Nanobody mutations against a Colwellia STAS/SEC14 domain-containing protein

A helical tyrosine, lying among aliphatic and charged side chains, marked the site on the target, a STAS/SEC14 domain-containing protein from Colwellia. All structures and outcomes here came from computation, and none was measured.

Target sequence: MESHGNYKIELVRNVVHIYPSGGFNEQGVQQLNEEIVKIAPLKIAWALLAHPQDSAGLTPEAVDEIVKFFNYISTLNCVAVGIEVSSTWQGILEKSIVGNVNIPVYINNDLSSFEHLIMQKLDRAK

Starting nanobody: QVQLVESGGGLVQVGGSLRLSCVVSGSDISVKSVGWYRQAPGKRREMVADINPIDDIKYAGSVKGRFTISRDNAKKTSYLQMNNVKPEDTGVYYCRLTGVSSYWGQGTQVTVSS

Structure prediction before any mutation:
């Protein structure tokens, strides 16, 4: 089965930005996760910032995969994760992620509400 | 499909050396941790050595200084160099590939004889 799922990924200083869109199958999620690890500056403190777009729907299985991935990259010098999502998804993701991931995960529809916290975490880990 | 194939096991005398190999197909080992575990008869499977994507290495205390883990990402292979082997090193040695999920090989038998 071919991977399915659209995304853009870029590294800006020590923050990996992802822009997922559309539906993802399991292989598509695995491919995105591998690309994140390939691009991230794993030997210094870094952060992940996700900007999911409309129709980037999430099943309970996909949320579980995300939690497992966040815990995995926490072992590779990722110090924080931000997720810029609509208010519809914010509550669902907070309930599923809070307490299950061992690094800060900031979830809000307004990037300005948490961007400085991510930068603060990056600075303190230097 | 991810597959891990261990090789290099066999009979080795106390104080001798043996090199195990784990060839991985269907996954990129550069973005995952590779570990070696062992199981002696009647005992639980235990971690022996682990190397992560940033080359942080961990060893069980019982093998530290005697065993060396390494990997060759281009060949998709991990190695476990076993030196100065002891009778308690006898067991089935398993390769493990760990990212979000874990994958295991079938194991290779190491038998240390006096």
């Amino acid at each position: 089965m071919e991977s399915h799922g659209n995304y853009k990924i870029e590294l800006v200083r020590n923050v990996v930005h992802i822009y997922p869109s559309g539906g993802f199958n399991e292989q598509g999620v695995q491919q995105l996760n591998e690309e994140i690890v390939k691009i991230a500056p794993l030997k210094i403190a870094w952060a992940l910032l996700a900007h999911p777009q409309d129709s980037a729907g999430l099943t309970p299985e996909a949320v579980d995969e995300i939690v497992k991935f966040f815990n995995y990259i926490s072992t590779l010098n990722c110090v924080a994760v931000g997720i810029e999502v609509s208010s519809t998804w914010q509550g669902i993701l907070e309930k599923s992620i809070v307490g299950n991931v061992n690094i800060p995960v900031y979830i809000n529809n307004d990037l300005s509400s948490f961007e400085h916290l991510i930068m603060q975490k990056l600075d303190r880990a230097k | 499909q991810v597959q891990l194939v261990e090789s290099g096991g066999g009979l080795v005398q106390v104080g001798g050396s043996l090199r195990l190999s784990c060839v991985v197909s269907g996954s990129d080992i550069s973005v995952k941790s590779v570990g070696w575990y062992r199981q002696a008869p009647g005992k639980r499977r235990e971690m022996v050595a682990d190397i992560n994507p940033i080359d942080d290495i961990k060893y069980a205390g019982s093998v530290k200084g005697r065993f060396t883990i390494s990997r060759d990402n281009a060949k998709k292979t991990s190695y476990l160099q076993m030196n100065n082997v002891k009778p308690e090193d006898t067991g089935v040695y398993y390769c493990r590939l760990t990212g979000v999920s874990s994958y295991w090989g079938q194991g290779t038998q190491v038998t240390v004889s006096s």

Residues were numbered sequentially along each chain, without an antibody scheme. At the start, the binder's CDR1 met target Glu34, Val37, Lys38 and that tyrosine, Tyr72. CDR2 lay against Leu42, Lys43 and Leu76, and CDR3 against Lys68 and Phe69.

Variant 1. S33T changed a CDR1 serine that grazed target Tyr72. Binding was expected to be much stronger than the starting design's. Thr33 hydrogen-bonded to Tyr72 through backbone and side chain, and binder Val100 gained packing on target Gln30 and Asn33. Threonine's branching may have steadied this geometry. This became the working design.

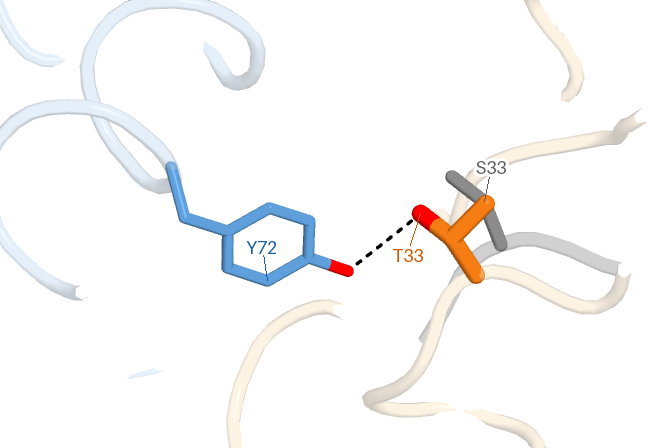
S33T beside target Tyr72, with the old side chain gray, the new one orange and the target blue. Throughout, dashed lines are the polar contacts of just the one model drawn; only those that persist from model to model count as bonds in the text.

Variant 2. K32R replaced a CDR1 lysine that packed against target Glu34 and formed a salt bridge with it. The mutation was predicted to leave the binder about as able to bind. Arginine kept the bridge without the packing, apparently offering nothing extra, and lysine stayed.

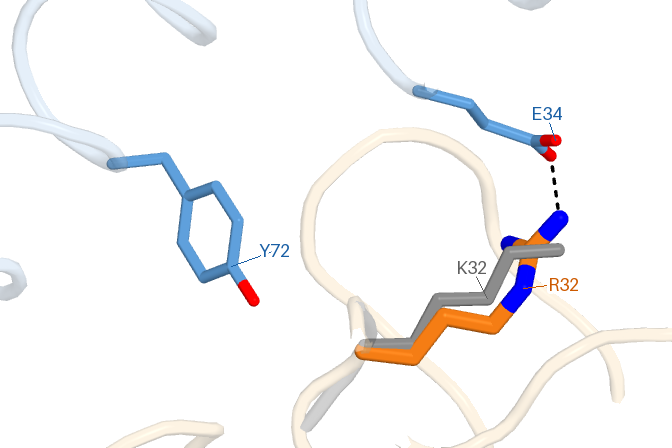
K32R with target Glu34 and Tyr72.

Variant 3. S27Y enlarged a CDR1 serine that had no lasting target contact. The prediction: a much worse binder. Tyr27 packed and hydrogen-bonded with target Glu34, while binder Lys32 lost its packing there. The ring may have disturbed the way CDR1 sat on the helix.

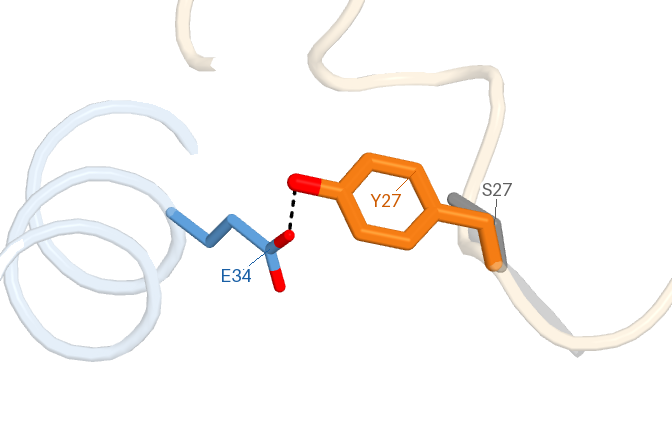
S27Y with target Glu34.

Variant 4. V31K changed a CDR1 valine that nestled against target Glu34, Val37 and Lys38 and made a backbone hydrogen bond to Tyr72. In the model, it seemed to diminish affinity sharply. The binder could not be placed reliably. A long, charged side chain probably suited this snug, partly nonpolar spot poorly.

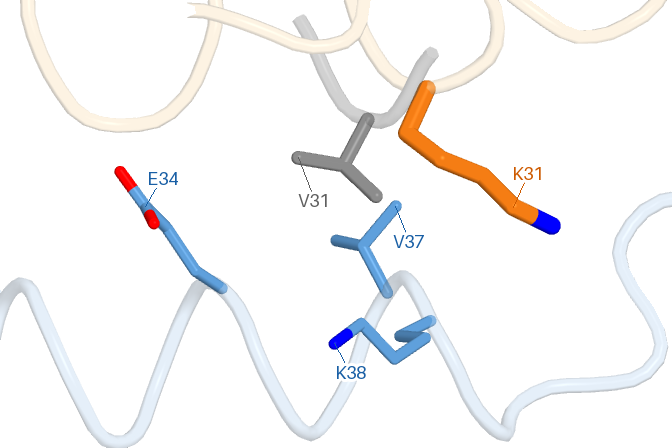
V31K with target Glu34, Val37 and Lys38.

Variant 5. I54L altered a CDR2 isoleucine resting on target Leu42 and Leu76. Set against the working design, the variant was a weaker predicted binder. Leucine kept those contacts and added packing and a backbone hydrogen bond with target Lys43. However, binder Thr33 lost its bonds to Tyr72 and binder Asn52 left Leu76, suggesting that the local gain unseated neighbouring contacts.

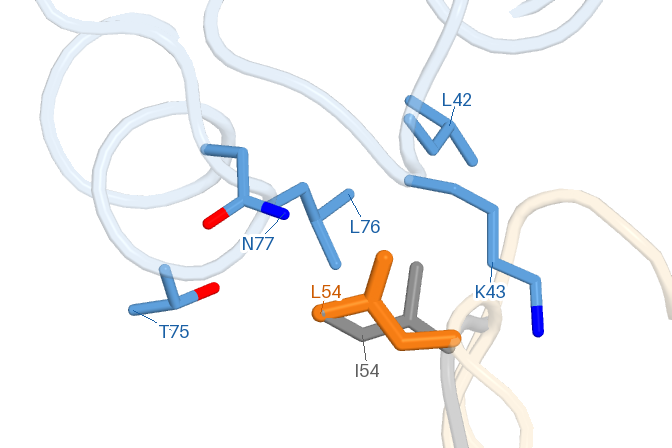
I54L with target Leu42, Lys43, Thr75, Leu76 and Asn77.

Variant 6. D28S removed a CDR1 aspartate that only brushed target Lys38 in the working design, though the pair had formed a salt bridge at the start. Binding was expected to be far weaker. No dependable arrangement of the complex emerged. Attraction to Lys38 may have mattered even without close contact.

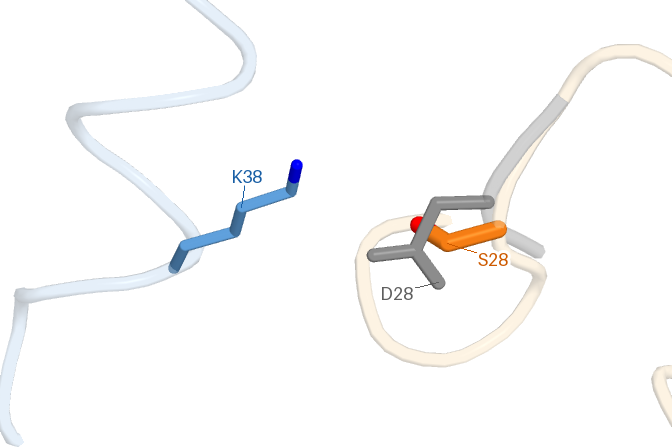
D28S with target Lys38.

Variant 7. S101Y replaced a CDR3 serine lying against target Gln30. It was computed to leave the binder much less able to bind. Tyr101 hydrogen-bonded to target Glu26 and Glu65 and packed against the latter, but binder Thr33 lost its bonds to Tyr72, and binder Asn52 its contact with Leu76. Accommodating the ring probably shifted the binder.

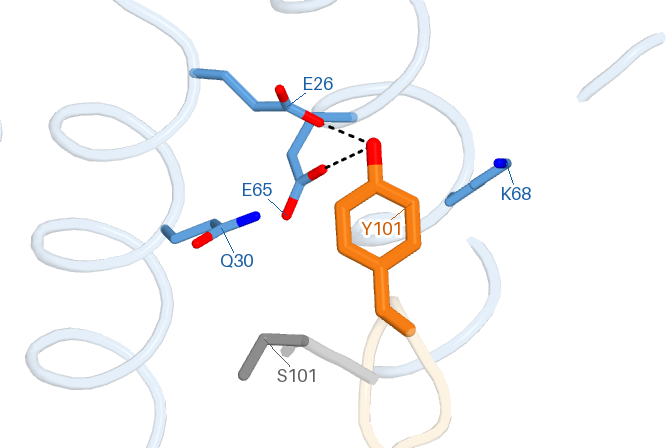
S101Y with target Glu26, Gln30, Glu65 and Lys68.

Variant 8. V100T put a hydroxyl where a CDR3 valine had packed against target Gln30, Asn33 and Glu34. The modelled result: a worse binder. Thr100 lay instead against target Glu65, Lys68 and Phe69, hydrogen-bonding to Glu65, and binder Thr33 lost its side-chain bond to Tyr72. Since valine and threonine are similar in shape, polarity likely drew the loop away.

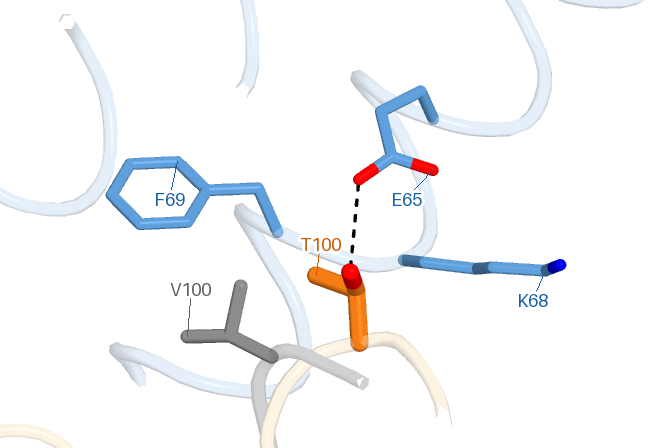
V100T with target Glu65, Lys68 and Phe69, the old binder laid onto the new pose.

Variant 9. V31W put tryptophan in place of the CDR1 valine held by target Glu34, Val37 and Lys38. It seemed to diminish predicted affinity greatly, and the binder's position became uncertain. Taken with V31K, this suggested little room for a larger side chain, whether charged or aromatic.

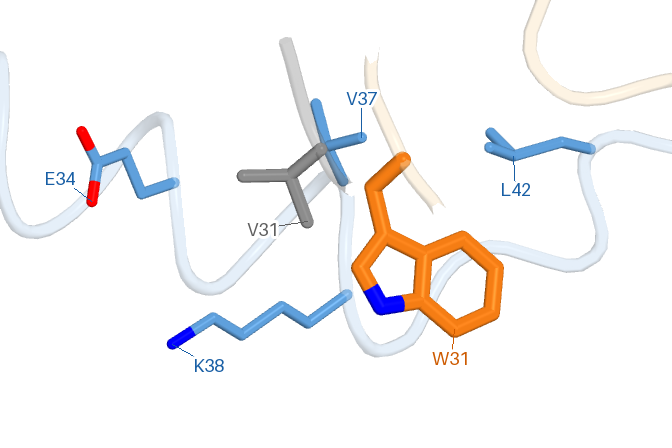
V31W with target Glu34, Val37, Lys38 and Leu42.

Variant 10. S102D added negative charge at a CDR3 position with no persistent target contact. Compared with the working design, the variant was modelled as a stronger binder. Asp102 made no persistent contact either, and binder Val100 and Ser101 lost their packing on target Gln30, so the contacts did not explain the gain. S102D joined S33T in the working design.

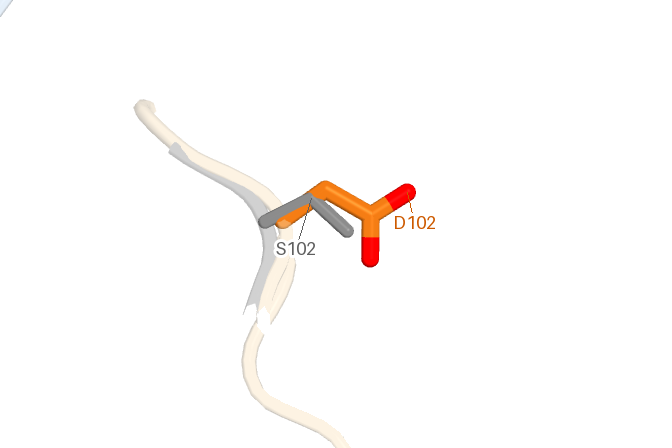
S102D, with no target residue near enough to draw.

Variant 11. D56Y replaced a CDR2 aspartate that skimmed target Thr75. Binding was expected to be weaker than the working design's. Tyr56 found no stable partner, and binder Asp28 lost the salt bridge to target Lys38 that it had in the working design. That loss may have contributed, although its link to the mutation was unclear.

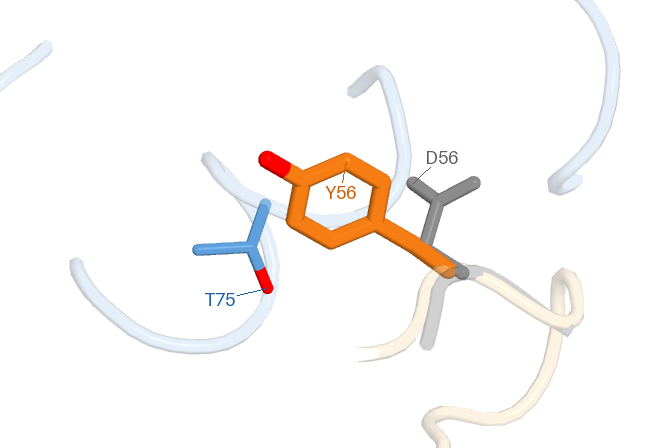
D56Y with target Thr75.

Variant 12. G99H added a side chain to a CDR3 glycine in marginal contact with target Tyr72. The variant was predicted to be far less able to bind. His99 packed against target Phe69 and Tyr72, while binder Val100 traded Asn33, Glu34 and Tyr72 for Glu65 and Lys68. The ring appeared to push its neighbour out of place.

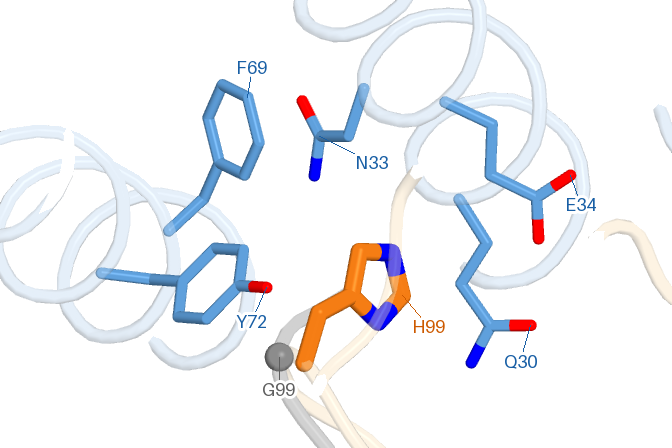
G99H with target Gln30, Asn33, Glu34, Phe69 and Tyr72.

Variant 13. P53T changed a CDR2 proline seated on target Tyr72 and Leu76. It seemed to cut computed affinity steeply. No trustworthy placement was found, so new contacts could not be read. Proline probably supplied both a nonpolar surface and a rigid loop shape.

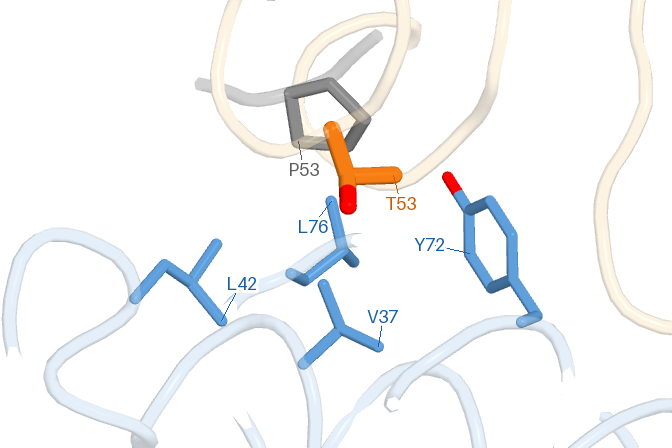
P53T laid onto the earlier design's pose, with target Val37, Leu42, Tyr72 and Leu76.

Variant 14. T98S trimmed a methyl group from a CDR3 threonine that scarcely reached target Tyr72. Set against the working design, the variant was an equivalent binder in the prediction. Serine's contact was just as faint, suggesting that the methyl contributed little. Thr98 was kept.

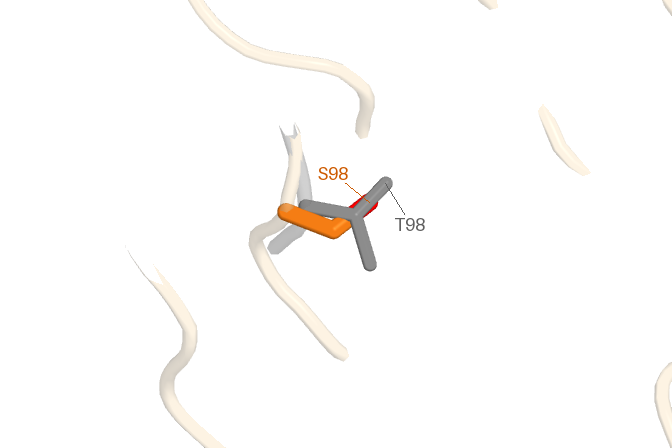
T98S, with no target residue close enough to show.

Variant 15. K32Y exchanged the CDR1 lysine paired with target Glu34 for a neutral aromatic residue. Binding was expected to be stronger than the working design's. Tyr32 packed against Glu34 and hydrogen-bonded to it and to target Gln30. Binder Val100, Ser101 and Tyr103 also picked up Gln30, although Thr33 lost its side-chain bond to target Tyr72. The gain might have come from the new contacts or simply from removing the positive charge. K32Y was carried forward.

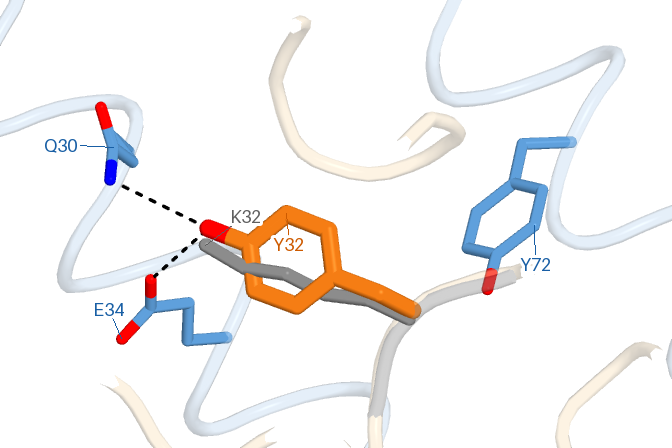
K32Y with target Gln30, Glu34 and Tyr72.

Variant 16. G99F placed a phenyl ring on the CDR3 glycine that grazed target Tyr72. It was modelled as leaving the binder much less able to bind. Phe99 packed widely, against target Asn33, Glu34, Val37, Phe69 and Tyr72, but binder Val100 again moved toward Glu65 and Lys68, and binder Tyr32 lost its packing on Glu34. As with histidine, bulk here probably displaced a more favourable arrangement.

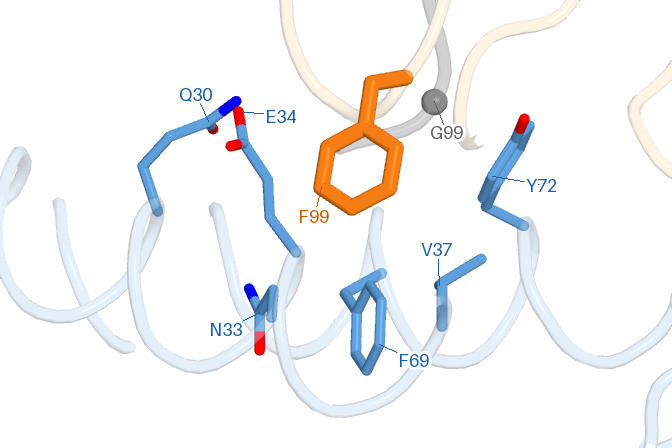
G99F with target Gln30, Asn33, Glu34, Val37, Phe69 and Tyr72.

Variant 17. Y103F removed the hydroxyl from a CDR3 tyrosine hydrogen-bonded to target Gln30. The prediction: essentially no change in binding. Phe103 packed against Gln30 instead, so the bond appeared dispensable. The working design retained Tyr103.

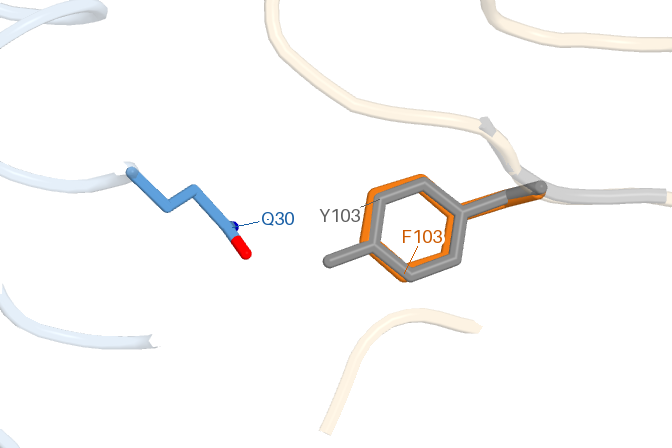
Y103F with target Gln30.

Variant 18. Y32E put an acid in place of the CDR1 tyrosine bonded to target Gln30 and Glu34. It seemed to leave predicted affinity intact. Yet Glu32 merely brushed target Tyr72, binder Ser101 and Tyr103 let go of Gln30, and binder Asp28 came near the like-charged Glu34. The contacts did not account for this tolerance, which hinted that shedding lysine's charge had mattered more than gaining tyrosine's bonds. Tyr32 stayed.

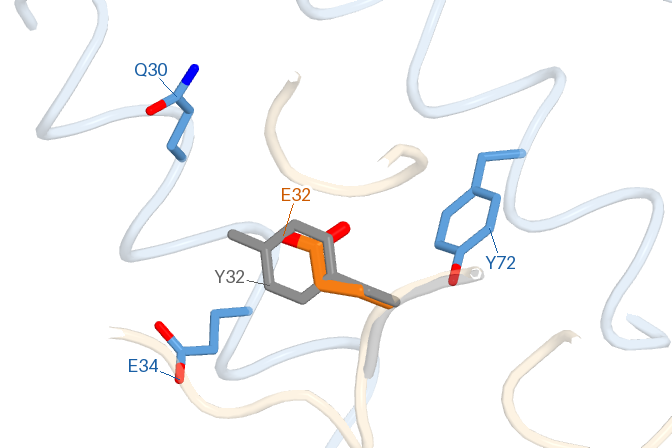
Y32E with target Gln30, Glu34 and Tyr72.

The best design overall was S33T+S102D+K32Y. Its interface was modelled with confidence, and it was predicted to bind far better than the starting nanobody.

Final sequence: QVQLVESGGGLVQVGGSLRLSCVVSGSDISVYTVGWYRQAPGKRREMVADINPIDDIKYAGSVKGRFTISRDNAKKTSYLQMNNVKPEDTGVYYCRLTGVSDYWGQGTQVTVSS

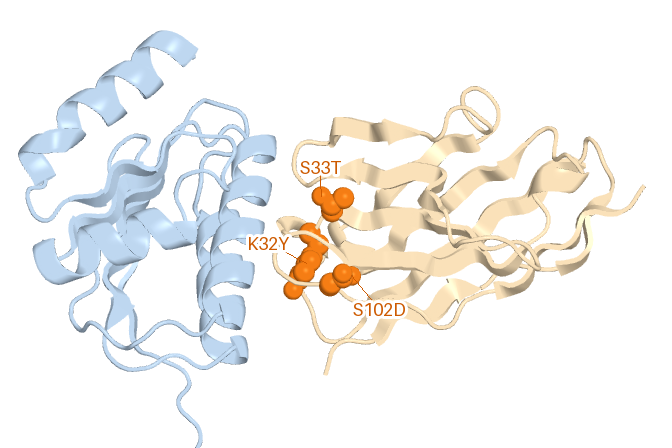
The final complex, with the target pale blue, the binder pale orange and the side chains that differ from the start as orange spheres.

The predictions favored a binder seated closely around target Tyr72. In CDR1, that meant a compact Val31 against target Glu34, Val37 and Lys38, threonine at 33, backbone hydrogen bonds from both positions to Tyr72, and an acidic Asp28 near Lys38. Binder position 32 needed no salt bridge to Glu34: tyrosine did better than lysine, and glutamate about matched tyrosine. In CDR2, they favored nonpolar Pro53 and Ile54 across target Tyr72, Leu76 and Leu42. In CDR3, they favored glycine at 99, nonpolar Val100 against the target helix bearing Asn33 and Glu34, a small residue at 101 and, for unclear reasons, aspartate at 102. Conservative mutations at 98 and 103 were tolerated.

The predictions disfavored bulky side chains at binder positions 27, 31, 56, 99 and 101, and a hydroxyl at 100. Added contacts were a poor guide on their own, and the variants that moved Val100 toward target Glu65 or Lys68 were all predicted to bind more weakly.